The starting design is a 63-residue minibinder of three helices, set against the protein component of ribonuclease P from Pseudomonadota.

Target sequence: MEQTFARRYRLTKTDEFSSVFGFRKAIRGKLLMLHYQPRPESNTEARLGLVVGKKLLKRAVDRNLVKRIVREQFRLRRAALPPVDLVVRLACKPAPLDRKQVADDFVALLDKLQRPRNKRDGQ

Starting binder: NEEVFLRLIYEVMGKADEPSDQALEFLVFLTDYASEKGISIFELTEEEFYRNYPEFMEEWRAQ

This is the structural model for those sequences.
Amino acid sequence: MEQTFARRYRLTKTDEFSSVFGFRKAIRGKLLMLHYQPRPESNTEARLGLVVGKKLLKRAVDRNLVKRIVREQFRLRRAALPPVDLVVRLACKPAPLDRKQVADDFVALLDKLQRPRNKRDGQ
Amino acid sequence: NEEVFLRLIYEVMGKADEPSDQALEFLVFLTDYASEKGISIFELTEEEFYRNYPEFMEEWRAQ
Repeated sequence: MEQTFARRYRLTKTDEFSSVFGFRKAIRGKLLMLHYQPRPESNTEARLGLVVGKKLLKRAVDRNLVKRIVREQFRLRRAALPPVDLVVRLACKPAPLDRKQVADDFVALLDKLQRPRNKRDGQ
Repeated sequence: NEEVFLRLIYEVMGKADEPSDQALEFLVFLTDYASEKGISIFELTEEEFYRNYPEFMEEWRAQ
């Protein structure tokens, strides 16, 4: 059920994911990778897409846990984000899967996204 | 199997709404593959992809 995460804050179509990947801007965390693309309209909301693959986490319950953690942290912080499309993907297998580690990793990625840096300022 | 592959290609290339975890994982793999080969996946049809990149199938299956 998607009731708690409205479509206006989500990437919902494959071409939206493809567009972010094609922009080729990413920040690597310990477990997660944050791909991002600025939105052209300055008055739009930040949006989140998630990729948690079966090859890294075979059990659906584990994949859904990672998604839930990232969505919750995004929901808490999205108002402070610029208008950006984000795709967060699990980049390596957790050993073990730790809720706090996932949350801290995502929060650190958002912090890095918002810091002024010459590499990221060009787009 | 070929049926699963065709479904994933269709889902990704057809700009599906609410793609599955497997389709998104496939999209990541496809994007990385296309980048490595210097090709644009946005302009390929399902048929062109299947015909022109048979080694992609083997690499995807081998994961």

All structures and changes in binding described here are computed predictions, not laboratory measurements.

The binder sits mainly on its second helix and the loop before it. Along the helix, Leu24, Leu27, Val28 and Thr31 cover a nonpolar patch formed by target Phe17, Phe21 and Val51. In the loop, binder Asp17 and Glu18 form salt bridges with basic target residues, and the backbone hydrogen-bonds to target Thr12 and Thr14. Each step mutates the running best, which at first is this design.

The first step changes binder leucine 24 to valine, and the variant is predicted to underperform the running best by a wide margin. Leu24 rests against target Phe17 and Val51, whereas the valine variant has no reliable pose. Valine is shorter and less comfortable in a helix, so lost reach and a less stable helix are both plausible causes.

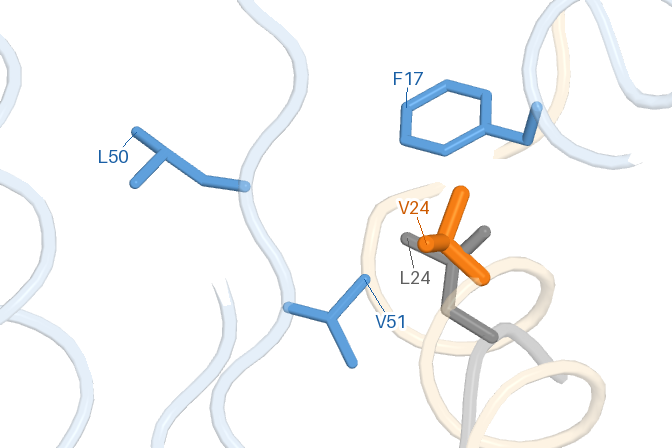
Binder leucine 24 (gray) to valine (orange), with target Phe17, Leu50 and Val51 in blue. Here and below, any dashes link polar atoms that lie close in one sampled model; some don't hold up in repeat predictions, and the text doesn't count them.

Changing binder glutamate 25 to leucine would, on this prediction, make binding weaker. From the second helix, Glu25 lies against target Gly53 and Lys55 and hydrogen-bonds to the backbone of Lys54 and Lys55. Leucine touches target Val51 instead, and a few contacts elsewhere lapse, including that of binder Gln63 with target Lys55. The new nonpolar contact apparently does not repay the lost hydrogen bonds.

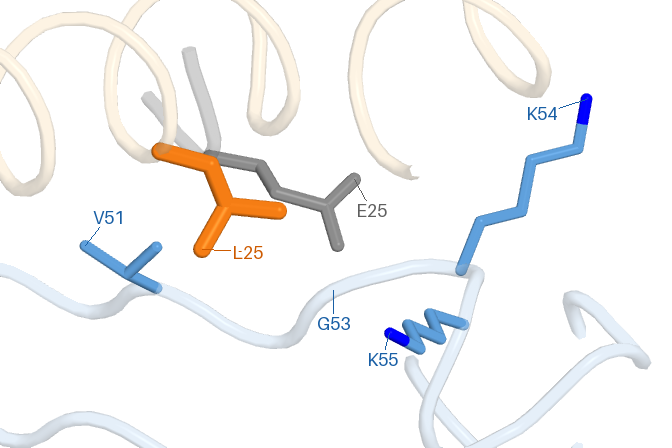
Binder glutamate 25 to leucine, with target Val51, Gly53, Lys54 and Lys55.

Following mutation of binder glutamate 18 to leucine, modelled binding is sharply reduced. This loop glutamate pairs with target Arg7 and Arg10 and shares a backbone hydrogen bond with Thr12. With leucine, the binder cannot be placed with confidence, which suggests that the charge pairs help locate the loop.

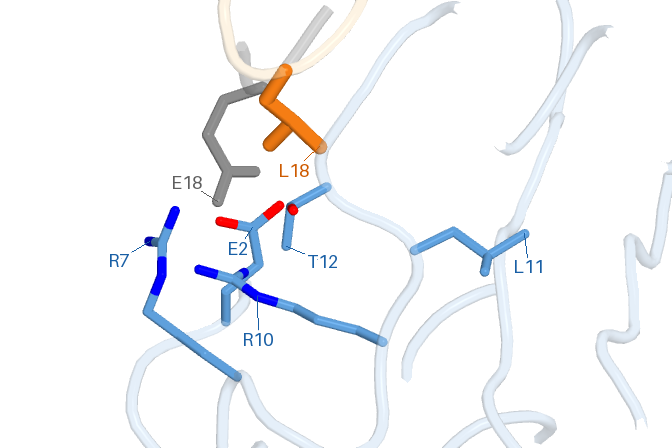
Binder glutamate 18 to leucine, with target Arg7, Arg10, Leu11 and Thr12.

With aspartate 17 changed to alanine, the binder is expected to hold more loosely than the running best. Asp17 forms salt bridges with target Arg7 and Lys13, which a methyl group cannot replace. The variant's pose is uncertain, but the result again points to a value for negative charge in this loop.

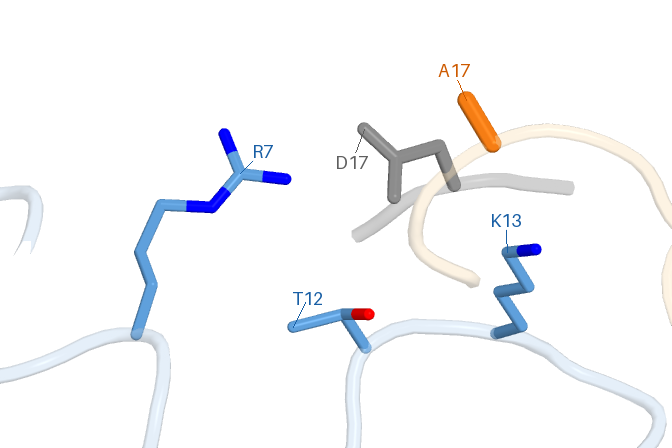
Binder aspartate 17 to alanine, with target Arg7, Thr12 and Lys13.

Mutating binder leucine 27 to methionine is predicted to be favorable for binding, and the variant becomes the running best. Leucine touches target Phe17 and Phe21; methionine keeps both and also reaches Thr14 and Ser18. Its longer, flexible chain may follow the target helix more closely. The binder's first helix also engages differently: Phe5, Leu6 and Tyr10 meet target Ser18, Asp15 and Thr14, respectively, while binder Lys15 and Ala16 give up contacts.

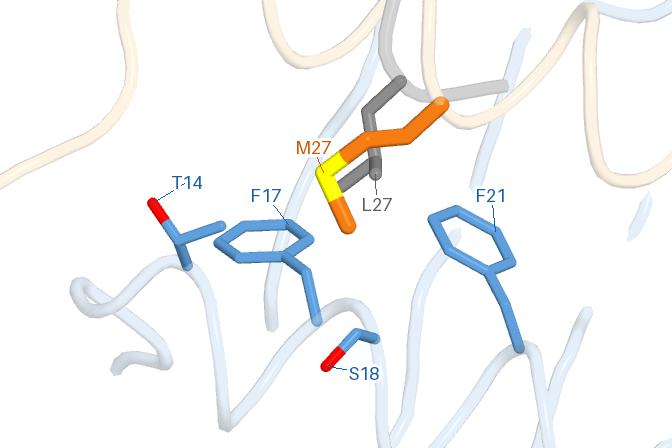
Binder leucine 27 to methionine, with target Thr14, Phe17, Ser18 and Phe21.

The next step changes binder valine 28 to methionine, and computed binding falls far short of the running best. Val28 fits against target Phe21, Val51 and Arg89. No dependable pose emerges for methionine, so it can only be inferred that the length welcome at the neighboring position is excessive here.

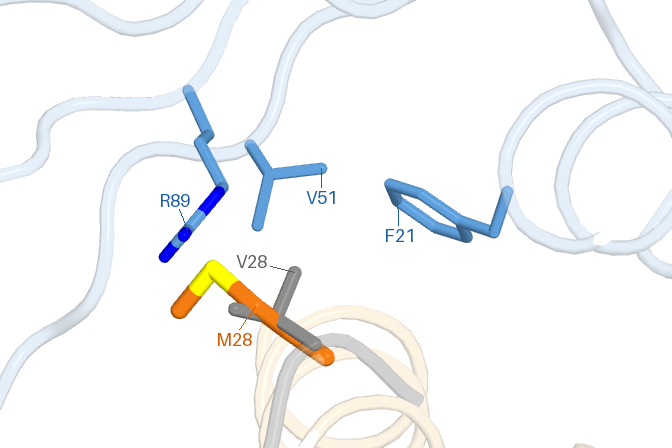
Binder valine 28 to methionine, with target Phe21, Val51 and Arg89.

Mutating binder leucine 24 to isoleucine would make binding much weaker, according to the prediction. The defined fit against target Phe17 and Val51 gives way to an uncertain pose. Isoleucine matches leucine in size, so volume alone cannot explain both results at this position. Isoleucine and valine each branch next to the backbone, a shape that may suit neither the helix nor the patch.

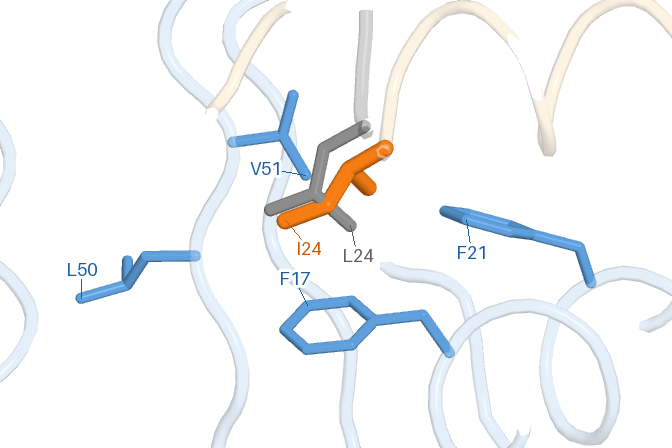
Binder leucine 24 to isoleucine, with target Phe17, Phe21, Leu50 and Val51.

After binder glutamate 18 is changed to tryptophan, predicted binding is reduced. In the running best, Glu18 pairs with target Arg7 and leans on Thr12. Tryptophan keeps the Thr12 contact, and the loop regains backbone hydrogen bonds to target Thr12 and Thr14. However, the salt bridge disappears, along with the contacts of binder Phe5, Leu6 and Tyr10. As with leucine, nonpolar bulk seems a poor substitute for the charge.

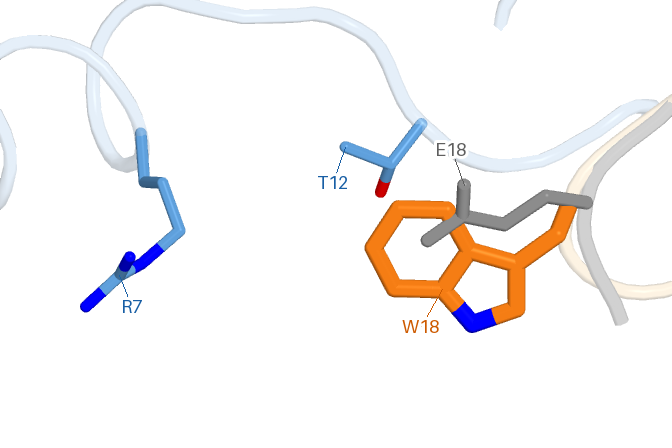
Binder glutamate 18 to tryptophan, with target Arg7 and Thr12.

Changing valine 28 to aspartate gives a binder expected to be far looser than the running best. Although target Arg89 is among valine's neighbors and might attract an acid, the variant finds no convincing pose. The likely cost is stripping water from a carboxylate beside target Phe21 and Val51.

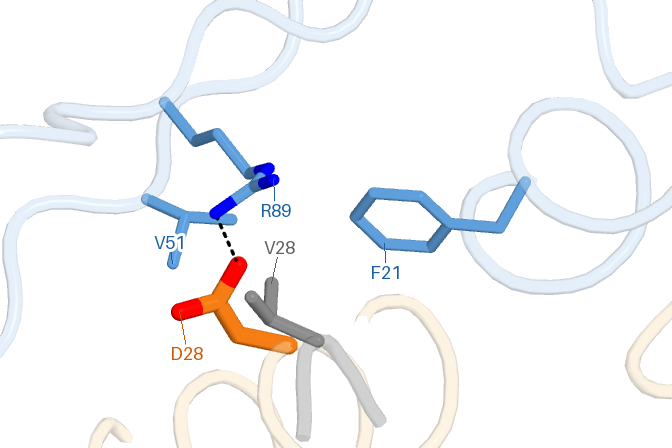
Binder valine 28 to aspartate, with target Phe21, Val51 and Arg89.

The mutation of binder aspartate 32 to leucine is strongly unfavorable for modelled binding. One helical turn beyond Val28, Asp32 forms a salt bridge with target Arg89, whereas leucine only grazes target Phe21, His35 and Arg89. The binder shifts, recovering loop salt bridges to target Arg7 and Arg10 but losing first-helix contacts. The pairing with Arg89 probably helps hold the second helix in register.

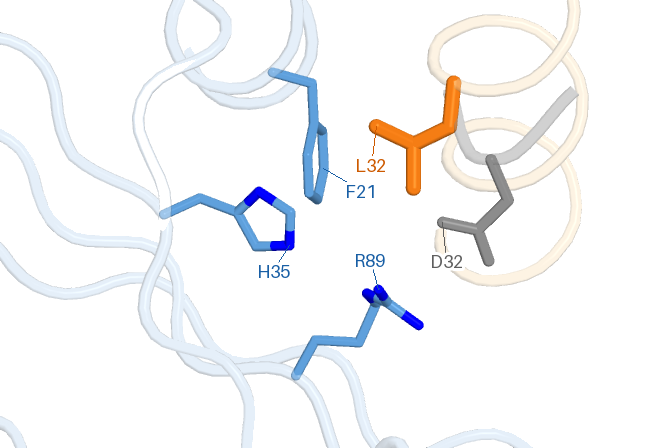
Binder aspartate 32 to leucine, with target Phe21, His35 and Arg89.

With binder aspartate 17 changed to glutamate, predicted affinity improves, and the mutation joins Met27 in the running best. Both the old and the new residue merely brush target Thr12 and Lys13, so the contacts do not explain the gain. Unlike alanine, glutamate preserves the negative charge near a basic surface.

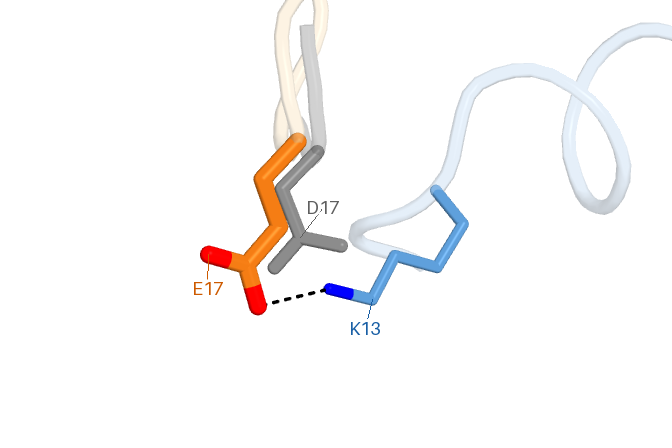
Binder aspartate 17 to glutamate, with target Lys13.

The variant that changes binder isoleucine 39 to lysine is predicted to outperform the running best by a wide margin, and it is carried forward. In the loop after the second helix, Ile39 scarcely reaches target Arg24. After the mutation, the backbones of binder Lys39 and Gly38 both hydrogen-bond to that arginine, and binder Ile41 and Phe42 gain contacts with target Ser18 and Ser19, respectively.

Some contacts are lost, including the salt bridge from binder Asp21 to target Lys67 and the contact of binder Met27 with target Phe17. Because the new hydrogen bonds use the backbone, the benefit may come from a better seated loop more than from lysine's charge.

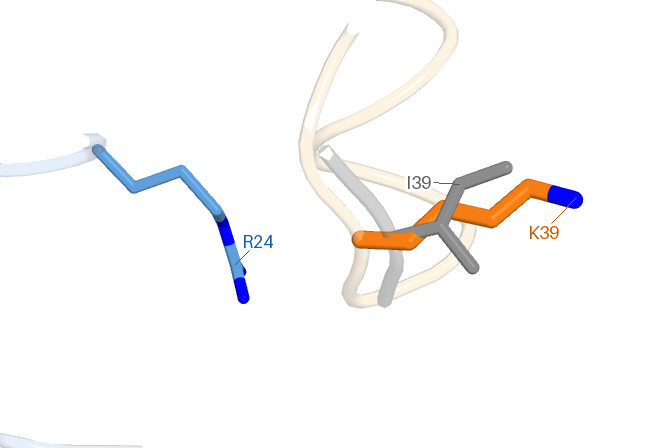
Binder isoleucine 39 to lysine, with target Arg24.

Changing binder glutamate 2 to glutamine would, by prediction, make little difference to binding. At the start of the first helix, Glu2 skims target Asp15, Ser18 and Ser19. Glutamine hydrogen-bonds to Ser18 and the backbone of Asp15, but such peripheral bonds may simply replace bonds to water. The mutation is not kept.

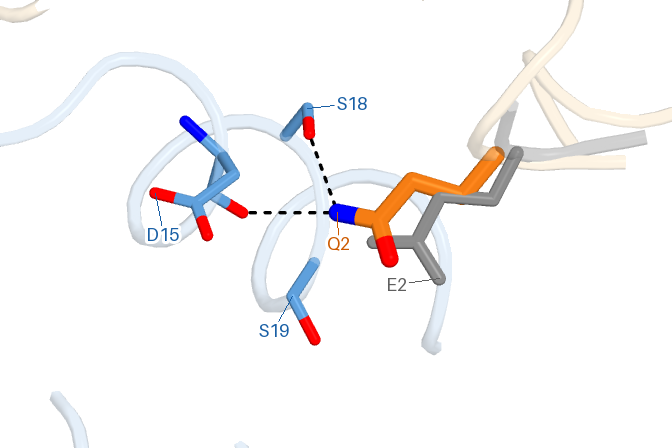
Binder glutamate 2 to glutamine, with target Asp15, Ser18 and Ser19.

Following mutation of binder glutamate 59 to histidine, computed binding is essentially unaltered. Glu59, on the third helix, forms a salt bridge with target Lys55, while histidine makes no consistent contact. That bridge appears dispensable, though the running best keeps its glutamate.

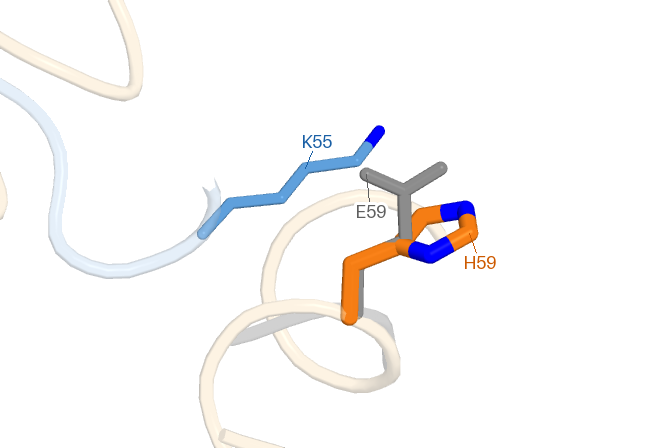
Binder glutamate 59 to histidine, with target Lys55.

With glutamate 59 changed to arginine, the binder is predicted to hold far more loosely. Arginine likewise has no lasting contact with the target, but the histidine result argues against blaming the lost bridge alone. Binder Ile41, Phe42 and Gln63 lose contacts with target Ser18, Ser19 and Lys54, respectively, although others form elsewhere. A full positive charge near the target's lysines may disturb how the binder sits.

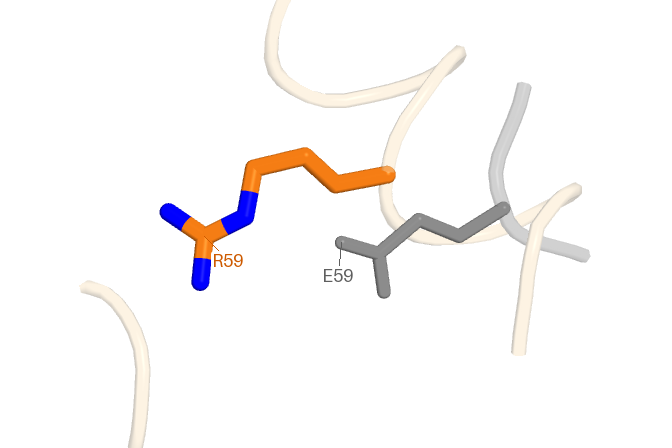
Binder glutamate 59 to arginine, with the old binder laid onto the new pose and no target residue close enough to draw.

When binder proline 19 is changed to glutamine, predicted affinity is greatly diminished. Pro19 nestles against target Lys13, Thr14 and Phe17, and without it the complex has no trustworthy pose. Its ring probably supplies both a compact nonpolar surface and a restraint on the loop, neither of which glutamine offers.

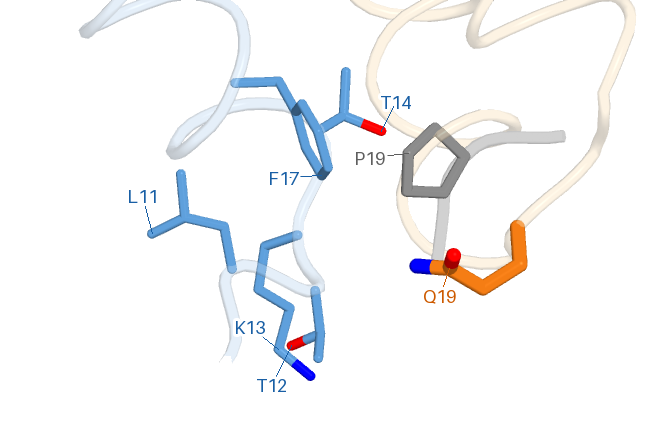
Binder proline 19 to glutamine, with the variant laid onto the earlier pose beside target Leu11, Thr12, Lys13, Thr14 and Phe17.

Mutating binder valine 28 to leucine is about neutral for predicted binding, so valine stays. Leucine touches the same target residues, Phe21, Val51 and Arg89, while binder Glu25 and Gln63 each lose a contact. Set beside methionine and aspartate, this suggests that the site accepts a compact, branched hydrocarbon with some latitude in size.

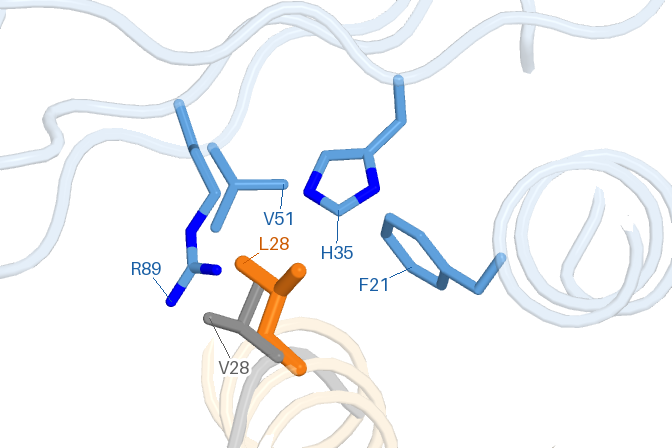
Binder valine 28 to leucine, with target Phe21, His35, Val51 and Arg89.

The best design overall carries three mutations: leucine 27 to methionine, aspartate 17 to glutamate and isoleucine 39 to lysine. Its interface is modelled with confidence, and it is predicted to bind far better than the starting design.

Final binder: NEEVFLRLIYEVMGKAEEPSDQALEFMVFLTDYASEKGKSIFELTEEEFYRNYPEFMEEWRAQ

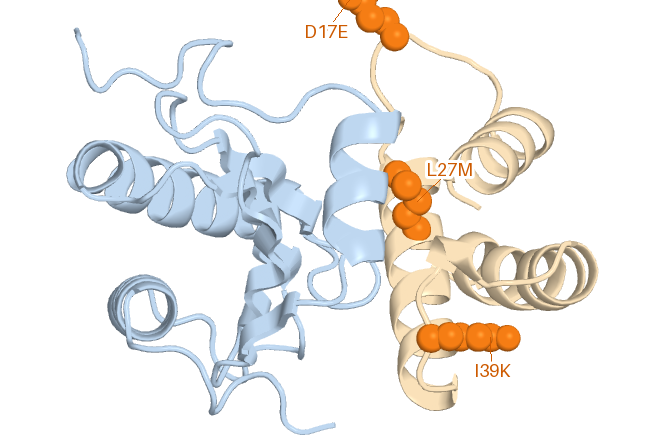
The final complex, with the target pale blue, the binder pale orange, and binder Glu17, Met27 and Lys39 as orange spheres.

Against this target, the predictions favor a helix closely fitted to target Phe17, Phe21 and Val51. On the binder, that means leucine at 24, methionine at 27 and valine or leucine at 28, with proline at 19 in the preceding loop. Around this core they favor acidic side chains: glutamate at 17 and 18 near the target's basic loop, glutamate at 25 for the backbone of target Lys54, and aspartate at 32 for target Arg89. They also favor lysine over isoleucine at binder position 39, where the loop backbone meets target Arg24 and binder Ile41 and Phe42 lie along the target helix.

The predictions disfavor branching next to the backbone at binder position 24, methionine or aspartate at 28, glutamine at 19 and arginine at 59. They also argue against trading the acids at 17, 18, 25 or 32 for nonpolar residues, since every such exchange tried weakens modelled binding.